Q: The target is a bleomycin resistance family protein from Paenibacillaceae.

Target sequence: MQSIIANLKVNNVKETLAFYKDVLGFEVIDTVPEYEQPVLNWGLVKNGGAQLMLQEKANLEEEYPVLKSDSGAGCLTLFIKVNDLEGLFAQVKDKAQVIKSINKTFYGTKEFAIVDNNGFVLTFAE

Starting minibinder: SEEAERKYKAELQLLINMKKAVVLAFNAEEEDQEKEFKKVEEEFAKIPYEELSPEMLKSVIKFRNRFLEEKAQQ

Predicted complex (target, then binder):
């Protein structure tokens, strides 16, 4: 195995791109169809070394019918290494649902956690 | 029409799959990137360019040119 890139099942790609760009400081790298279209099926965002794919739920479920579970099988969280934790927290704390404020873990990292606009938990750690 | 909608959906899925393949190729280890780029080039060669809608053709060509530029910078 060489790398891993999450492809998130999302309710609305364009709204999720806006959240990741405007709240989290990601850059929108690519979309399908073109970004100016009202409905997008897929998108790619990047912030430094972090990349994520986002795919509209009906389109992704058509590709992988096993994902049509109501129970949310394959529930995941994202653990994201950052360089300026306090700066990022100050940027996002009033724009996202904070579920854990900055805290020091028993293994010596500082971290905080939010919920994105789709219910994904993102943990940022320095 | 139903036929036009089905064609459009198929063209979008083709473009999504091509873009995912390019993402994987650029995230491959340095020693494997040449092999992965060749796989992407083979997939571009399979695209039925003459059957694509005019707008999708423009999108695919634009994307292929960007891939070639980014590959050349490796």
């Amino acid at each position: 195995m060489q790398s891993i890139i999450a492809n998130l099942k999302v309710n609305n790609v364009k709204e999720t791109l806006a959240f990741y760009k405007d709240v989290l400081g990601f850059e929108v790298i690519d979309t399908v169809p073109e970004y100016e279209q009202p409905v997008l099926n897929w998108g790619l965002v990047k912030n430094g070394g972090a990349q994520l794919m986002l795919q509209e739920k009906a389109n992704l479920e058509e590709e992988y019918p096993v994902l049509k579970s109501d129970s949310g099988a394959g529930c995941l969280t994202l653990f994201i290494k950052v360089n300026d934790l306090e700066g990022l927290f100050a940027q996002v704390k009033d724009k996202a649902q904070v579920i854990k404020s900055i805290n020091k873990t028993f293994y010596g990292t500082k971290e905080f956690a939010i919920v994105d606009n789709n219910g994904f938990v993102l943990t940022f750690a320095e | 029409s139903e036929e036009a909608e089905r064609k459009y959906k198929a063209e979008l899925q083709l473009l999504i799959n091509m873009k995912k393949a390019v993402v994987l190729a650029f995230n491959a280890e340095e020693e494997d990137q040449e092999k992965e780029f060749k796989k992407v080039e083979e997939e571009f060669a399979k695209i039925p360019y003459e059957e694509l809608s005019p707008e999708m053709l423009k999108s695919v060509i634009k994307f292929r040119n960007r891939f070639l530029e980014e590959k050349a910078q490796q």

A: All structures and binding effects here are computed, not measured.

Q: With that binder as the baseline, what do I16M and K20Y do?

A: Binder Ile16 rests on target Val32 and Trp42, and binder Lys20 reaches target Trp42, Gln55 and Glu63. The predicted effect is negative. Methionine adds target Asn41 and Gln55, while tyrosine meets Met53 but trades the Glu63 salt bridge for a hydrogen bond, possibly a poor exchange.

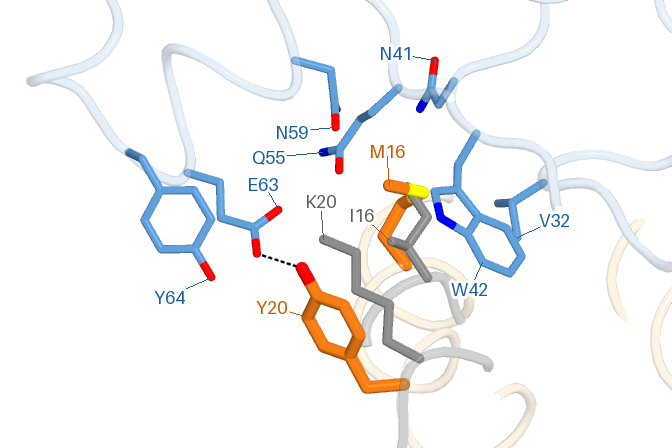
I16M and K20Y near target Trp42 and Glu63, with old side chains gray, new ones orange and target residues blue. These views use one predicted model apiece and draw its polar contacts as dashes; a bond that most other predictions lack is treated as absent in the text.

Q: What about I16R, N17Q and F63H?

A: Besides binder Ile16, these replace residues that graze target Glu63 and Asp30. The candidate is far less likely to bind, by the model, and has no reliable pose. Arginine's charge may suit the hydrophobic patch poorly.

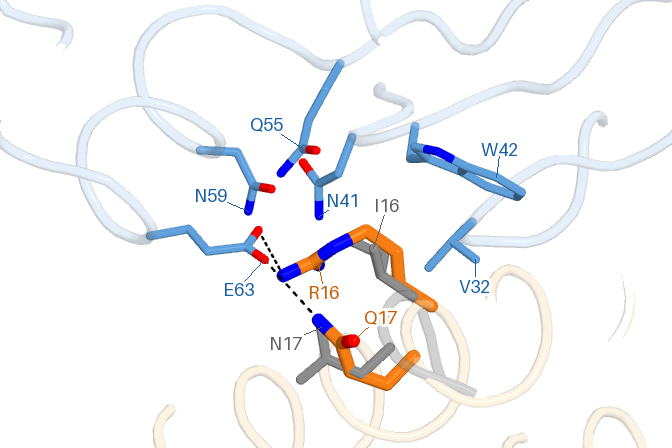
I16R and N17Q near target Val32, Trp42 and Glu63.

Q: And L12F, K19E and E29R?

A: Binder Leu12 touches target Val32 and Pro33, the lysine pairs with target Asp30, and the glutamate contacts target Gln2. Predicted binding is much weaker. Phenylalanine loses Val32 and arginine keeps Gln2, but the likeliest cause is repulsion between binder Glu19 and target Asp30.

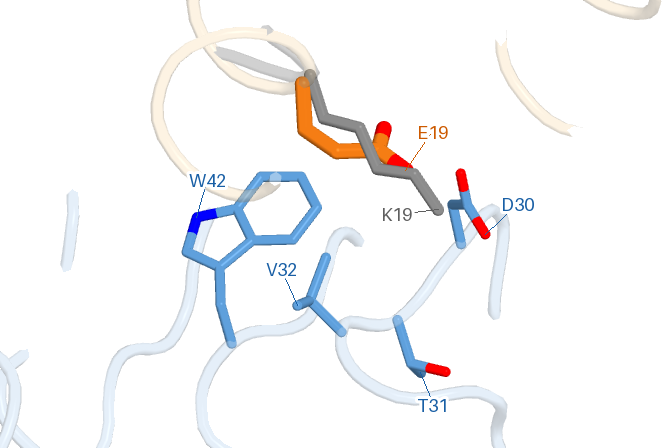
K19E beside target Asp30, Val32 and Trp42.

Q: How does I16V fare with K20Y?

A: Both original residues lean on target Trp42. The predicted effect is strongly negative, with no dependable pose. Shorter valine may cover less surface, compounding the loss of lysine's charge.

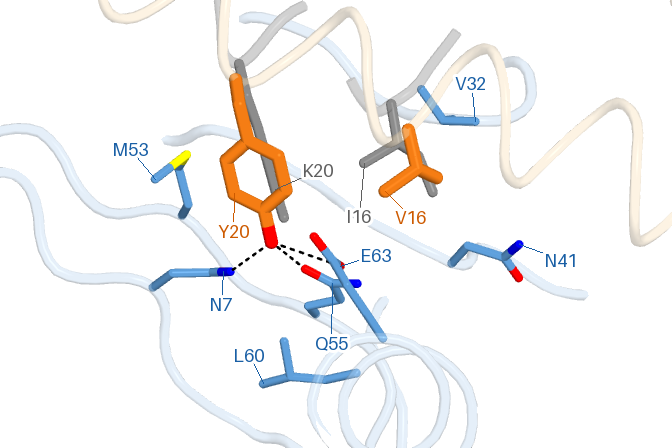
K20Y and I16V near target Val32, Met53 and Glu63.

Q: What of Q13R, V23A and N27Q?

A: The originals contact target Asn59, Leu44, and Ile5 with Gln51, respectively. Predicted binding is about the same, so the baseline stays. Arginine gains salt bridges to target Glu62 and Glu63, perhaps offsetting alanine's sparse packing and the lost Gln51 hydrogen bond.

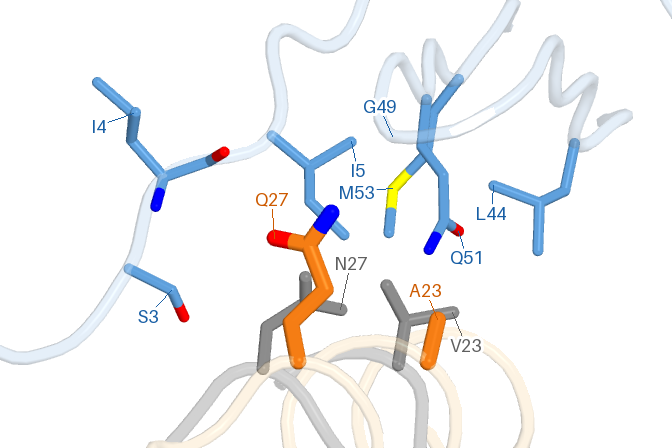
N27Q and V23A near target Ile5, Leu44 and Gln51.

Q: And K20F with N27M?

A: Binder Lys20 and Asn27 hydrogen-bond to target Gln55 and Gln51. This candidate is predicted to bind more weakly. Phenylalanine lies against target Asn7, Trp42 and Met53, and methionine along Ser3 to Ile5, apparently without repaying the lost polar bonds.

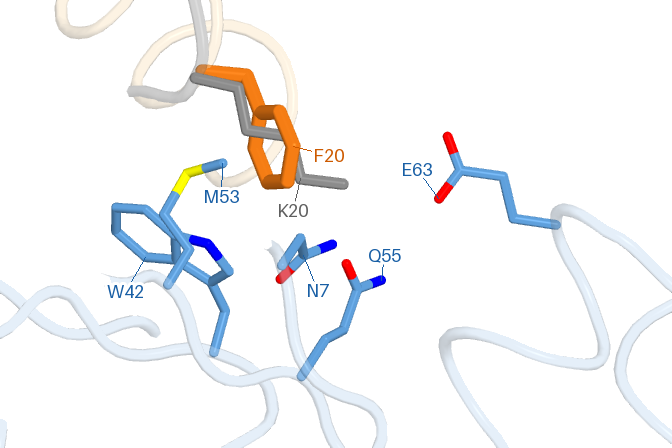
K20F among target Asn7, Trp42 and Met53.

Q: What does E50K do?

A: Binder Glu50 sits in a loop without lasting target contact. The predicted effect is neutral, probably because lysine finds no partner either.

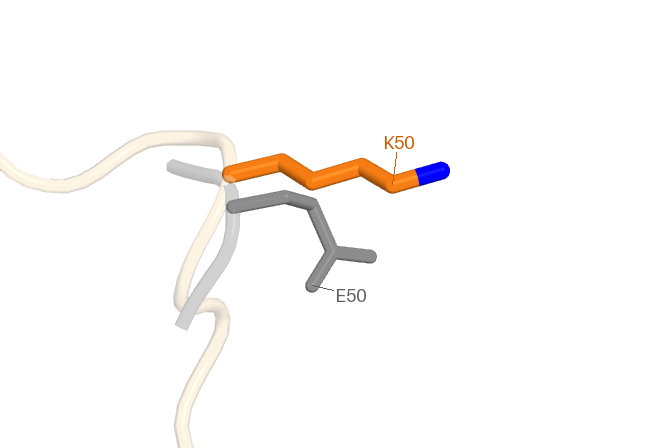
E50K, with no target residue close enough to draw.

Q: And I16M alone?

A: The isoleucine, in the first helix, covers target Val32 and Trp42. The candidate is predicted to bind more tightly and becomes the baseline. Flexible methionine keeps both contacts and reaches target Gln55, plausibly filling the site better. This points to K20Y as the liability in their earlier pairing.

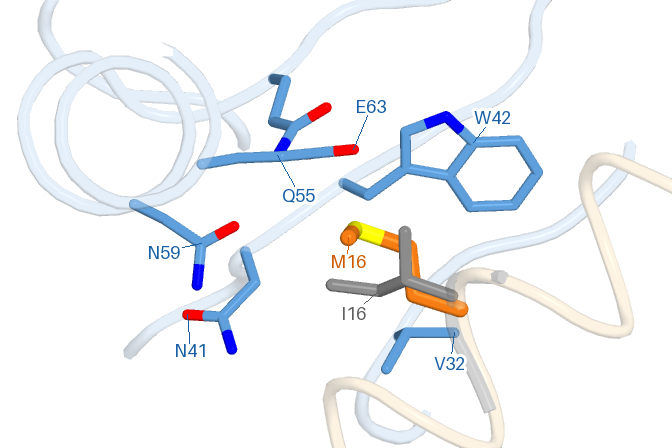
I16M against target Val32, Trp42 and Gln55.

Q: What happens with E29I and D32R?

A: Both acidic residues touch target Gln2. The model finds binding far less likely and cannot place the binder reliably, so no contacts explain the drop.

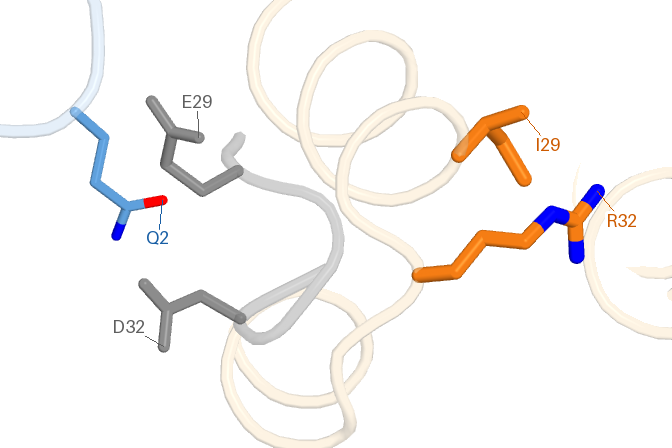
E29I and D32R near target Gln2, laid onto the baseline's pose.

Q: How about D32N and F67Y?

A: Binder Asp32, in the second helix, rests against target Gln2, while binder Phe67 has no stable partner there. The predicted effect is positive, and both substitutions join the baseline. Asparagine hydrogen-bonds to Gln2, which may help, though tyrosine could contribute without touching the target.

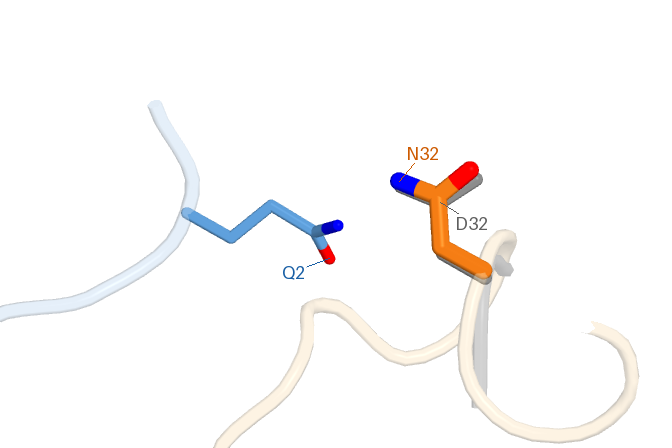
D32N beside target Gln2.

Q: And V23I with E36K?

A: The valine sits against target Leu44, and the glutamate brushes target Gln2. Predicted binding weakens sharply. Isoleucine adds target Trp42 and lysine engages nothing, while binder Asn27 loses target Ile5 and binder Asn32 its hydrogen bond. The extra bulk may displace these neighbours.

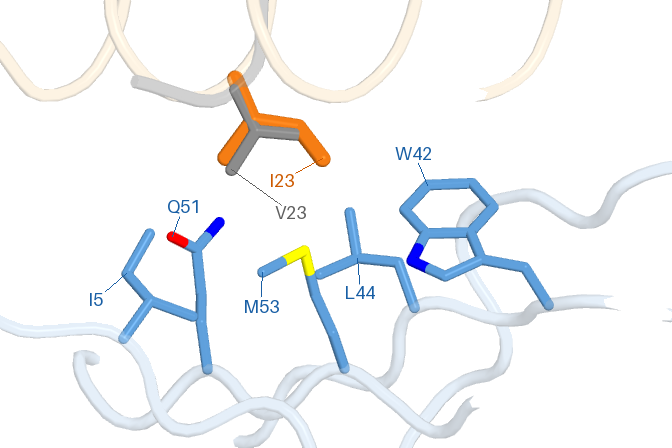
V23I near target Ile5, Trp42 and Leu44.

Q: What about M18A, S53T and L57K?

A: None of these positions consistently touches the target. The prediction barely moves, and the baseline stands. The replacements stay out of contact, although binder Lys62 gains a salt bridge to target Glu34.

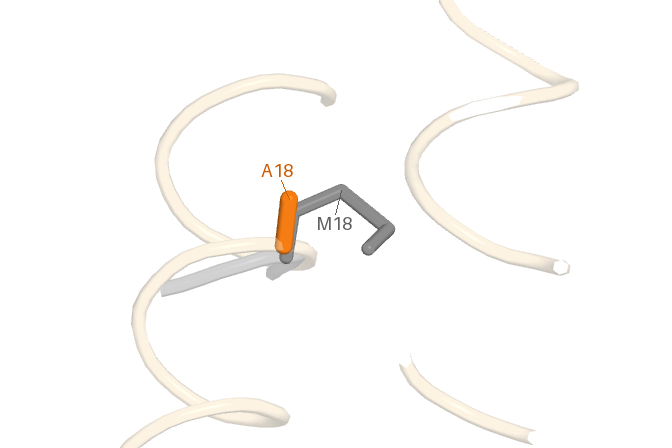
M18A, with no target residue in drawing range.

Q: And K19F, V23F and L24Y?

A: The lysine pairs with target Asp30, the valine meets target Leu44, and the leucine skims target Ile5. The predicted effect is strongly negative, leaving no trustworthy pose. The aromatic rings may crowd the interface, besides removing a salt bridge.

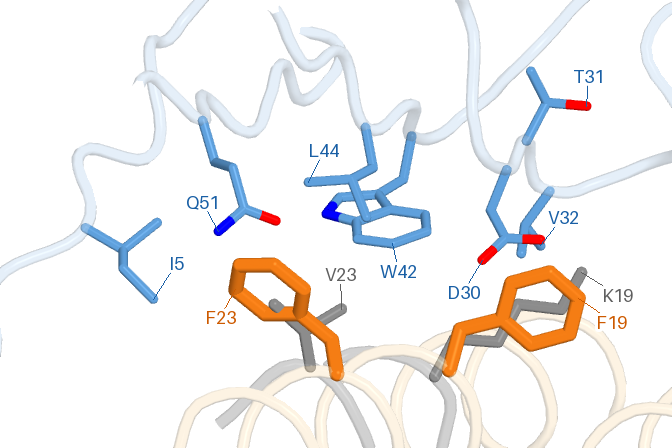
K19F and V23F near target Asp30, Trp42 and Leu44.

Q: What does A45D change?

A: Binder Ala45, in the second helix, lies outside the interface. Predicted binding is essentially unchanged, and the substitution is not kept. Aspartate also lacks a target partner, which probably explains this.

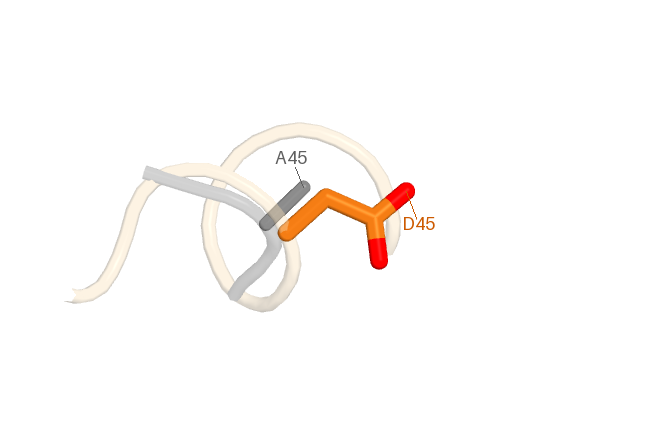
A45D, with no target residue near enough to show.

Q: How do M16T, N27T and E29Y fare?

A: The methionine spans target Val32, Trp42 and Gln55, the asparagine meets Ser3, Ile5 and Gln51, and the glutamate holds Gln2. Binding is less likely, by the model. Tyrosine retains Gln2, but binder Thr16 keeps only target Trp42 and binder Thr27 loses target Gln51, suggesting insufficient reach.

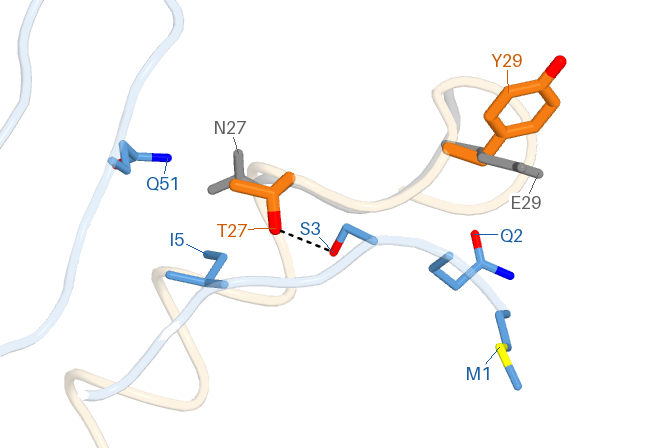
N27T and E29Y near target Gln2, Ser3 and Gln51.

Q: And E29S, M56V and V60F?

A: Of these, only binder Glu29, in a loop, contacts the target, packing against Gln2 and bonding to it through the backbone. The candidate is predicted to bind more tightly and becomes the baseline. Serine adds a Gln2 hydrogen bond as binder Asn32 loses its own, and binder Lys62 pairs with target Glu34. Either gain may help, but no substitution can be credited alone.

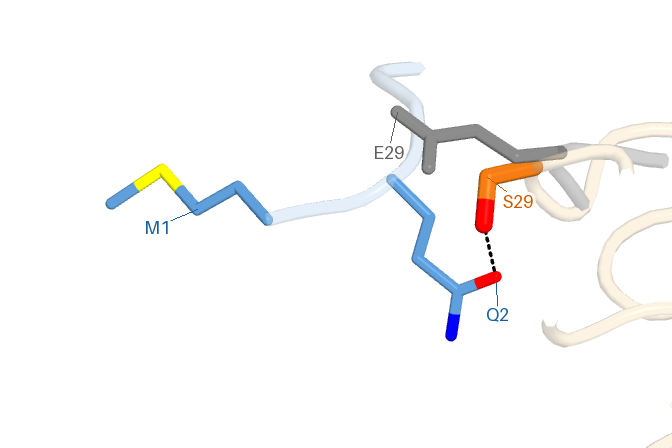
E29S beside target Met1 and Gln2.

Q: What of K19R, L24Q and E55G?

A: Binder Lys19 engages target Asp30, Val32, Trp42 and the Thr31 backbone, while the others only graze the target. Binding is predicted to be far weaker. Arginine keeps the salt bridge but loses Thr31 and Val32, so charge alone seems insufficient. The other positions also lose their light contacts.

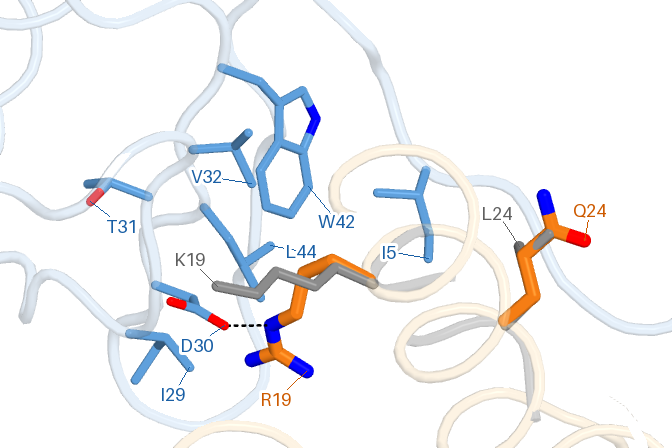
K19R and L24Q near target Ile5, Asp30 and Thr31.

Q: And K20R, L24D and S59L?

A: The lysine contacts target Trp42, Gln55 and Glu63, the leucine brushes Ile5, and the serine hydrogen-bonds to Glu34. The predicted effect is negative. Arginine retains lysine's partners and adds target Met53, so the cost may lie in binder Leu59 losing the hydrogen bond, or in placing aspartate near hydrophobic target Ile5.

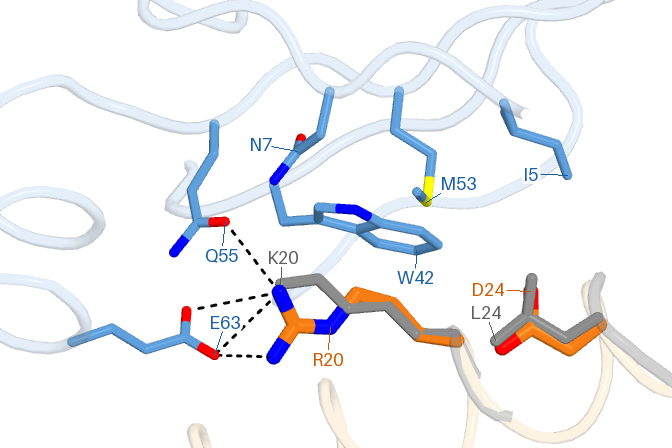
K20R and L24D near target Ile5, Met53 and Glu63.

Q: What about Q13L, V23I and R66Q?

A: The glutamine and arginine hydrogen-bond to target Asn59 and the Ile29 backbone, and the valine touches target Leu44. By the model, binding is far less likely. Both hydrogen bonds vanish, and isoleucine again adds target Trp42 while binder Asn27 loses target Ile5, consistent with crowding.

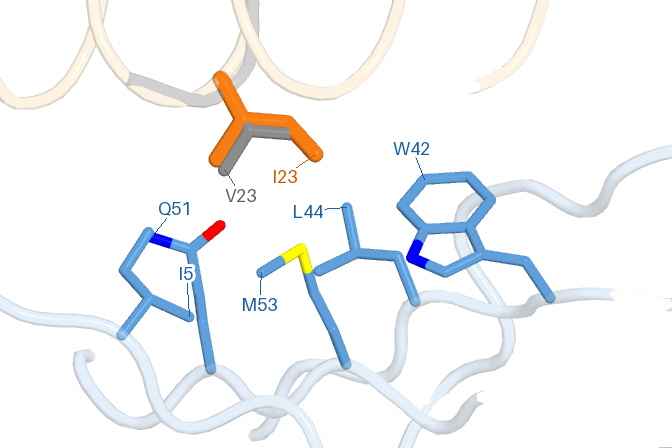
V23I among target Ile5, Trp42 and Leu44.

Q: Which design is best overall?

A: The one carrying I16M, E29S, D32N, M56V, V60F and F67Y, which is predicted to bind far more tightly than the start.

Its sequence: SEEAERKYKAELQLLMNMKKAVVLAFNASEENQEKEFKKVEEEFAKIPYEELSPEVLKSFIKFRNRYLEEKAQQ

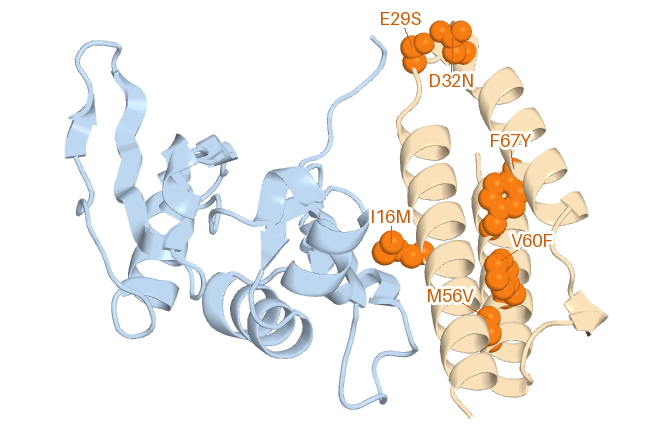
The final complex, with the target pale blue, the binder pale orange and side chains that differ from the start as orange spheres.

Q: What does this target want from a binder?

A: The predictions favor a first helix that covers target Val32 with binder Leu12, Leu15 and Met16. That methionine also reaches target Trp42 and Gln55, and is the only gain isolated to one substitution. They favor lysines at binder positions 19 and 20 for target Asp30 and Glu63, a compact valine at 23 against target Leu44, and glutamine at 13 and asparagine at 27 for target Asn59 and Gln51.

At the edges, they favor small polar residues at binder positions 29 and 32 around target Gln2, with binder Ser59 and Lys62 facing target Glu34 and binder Arg66 reaching the target backbone. They disfavor replacing either central lysine, enlarging position 23, or putting a short or charged residue at 16, though those warnings all come from combined substitutions.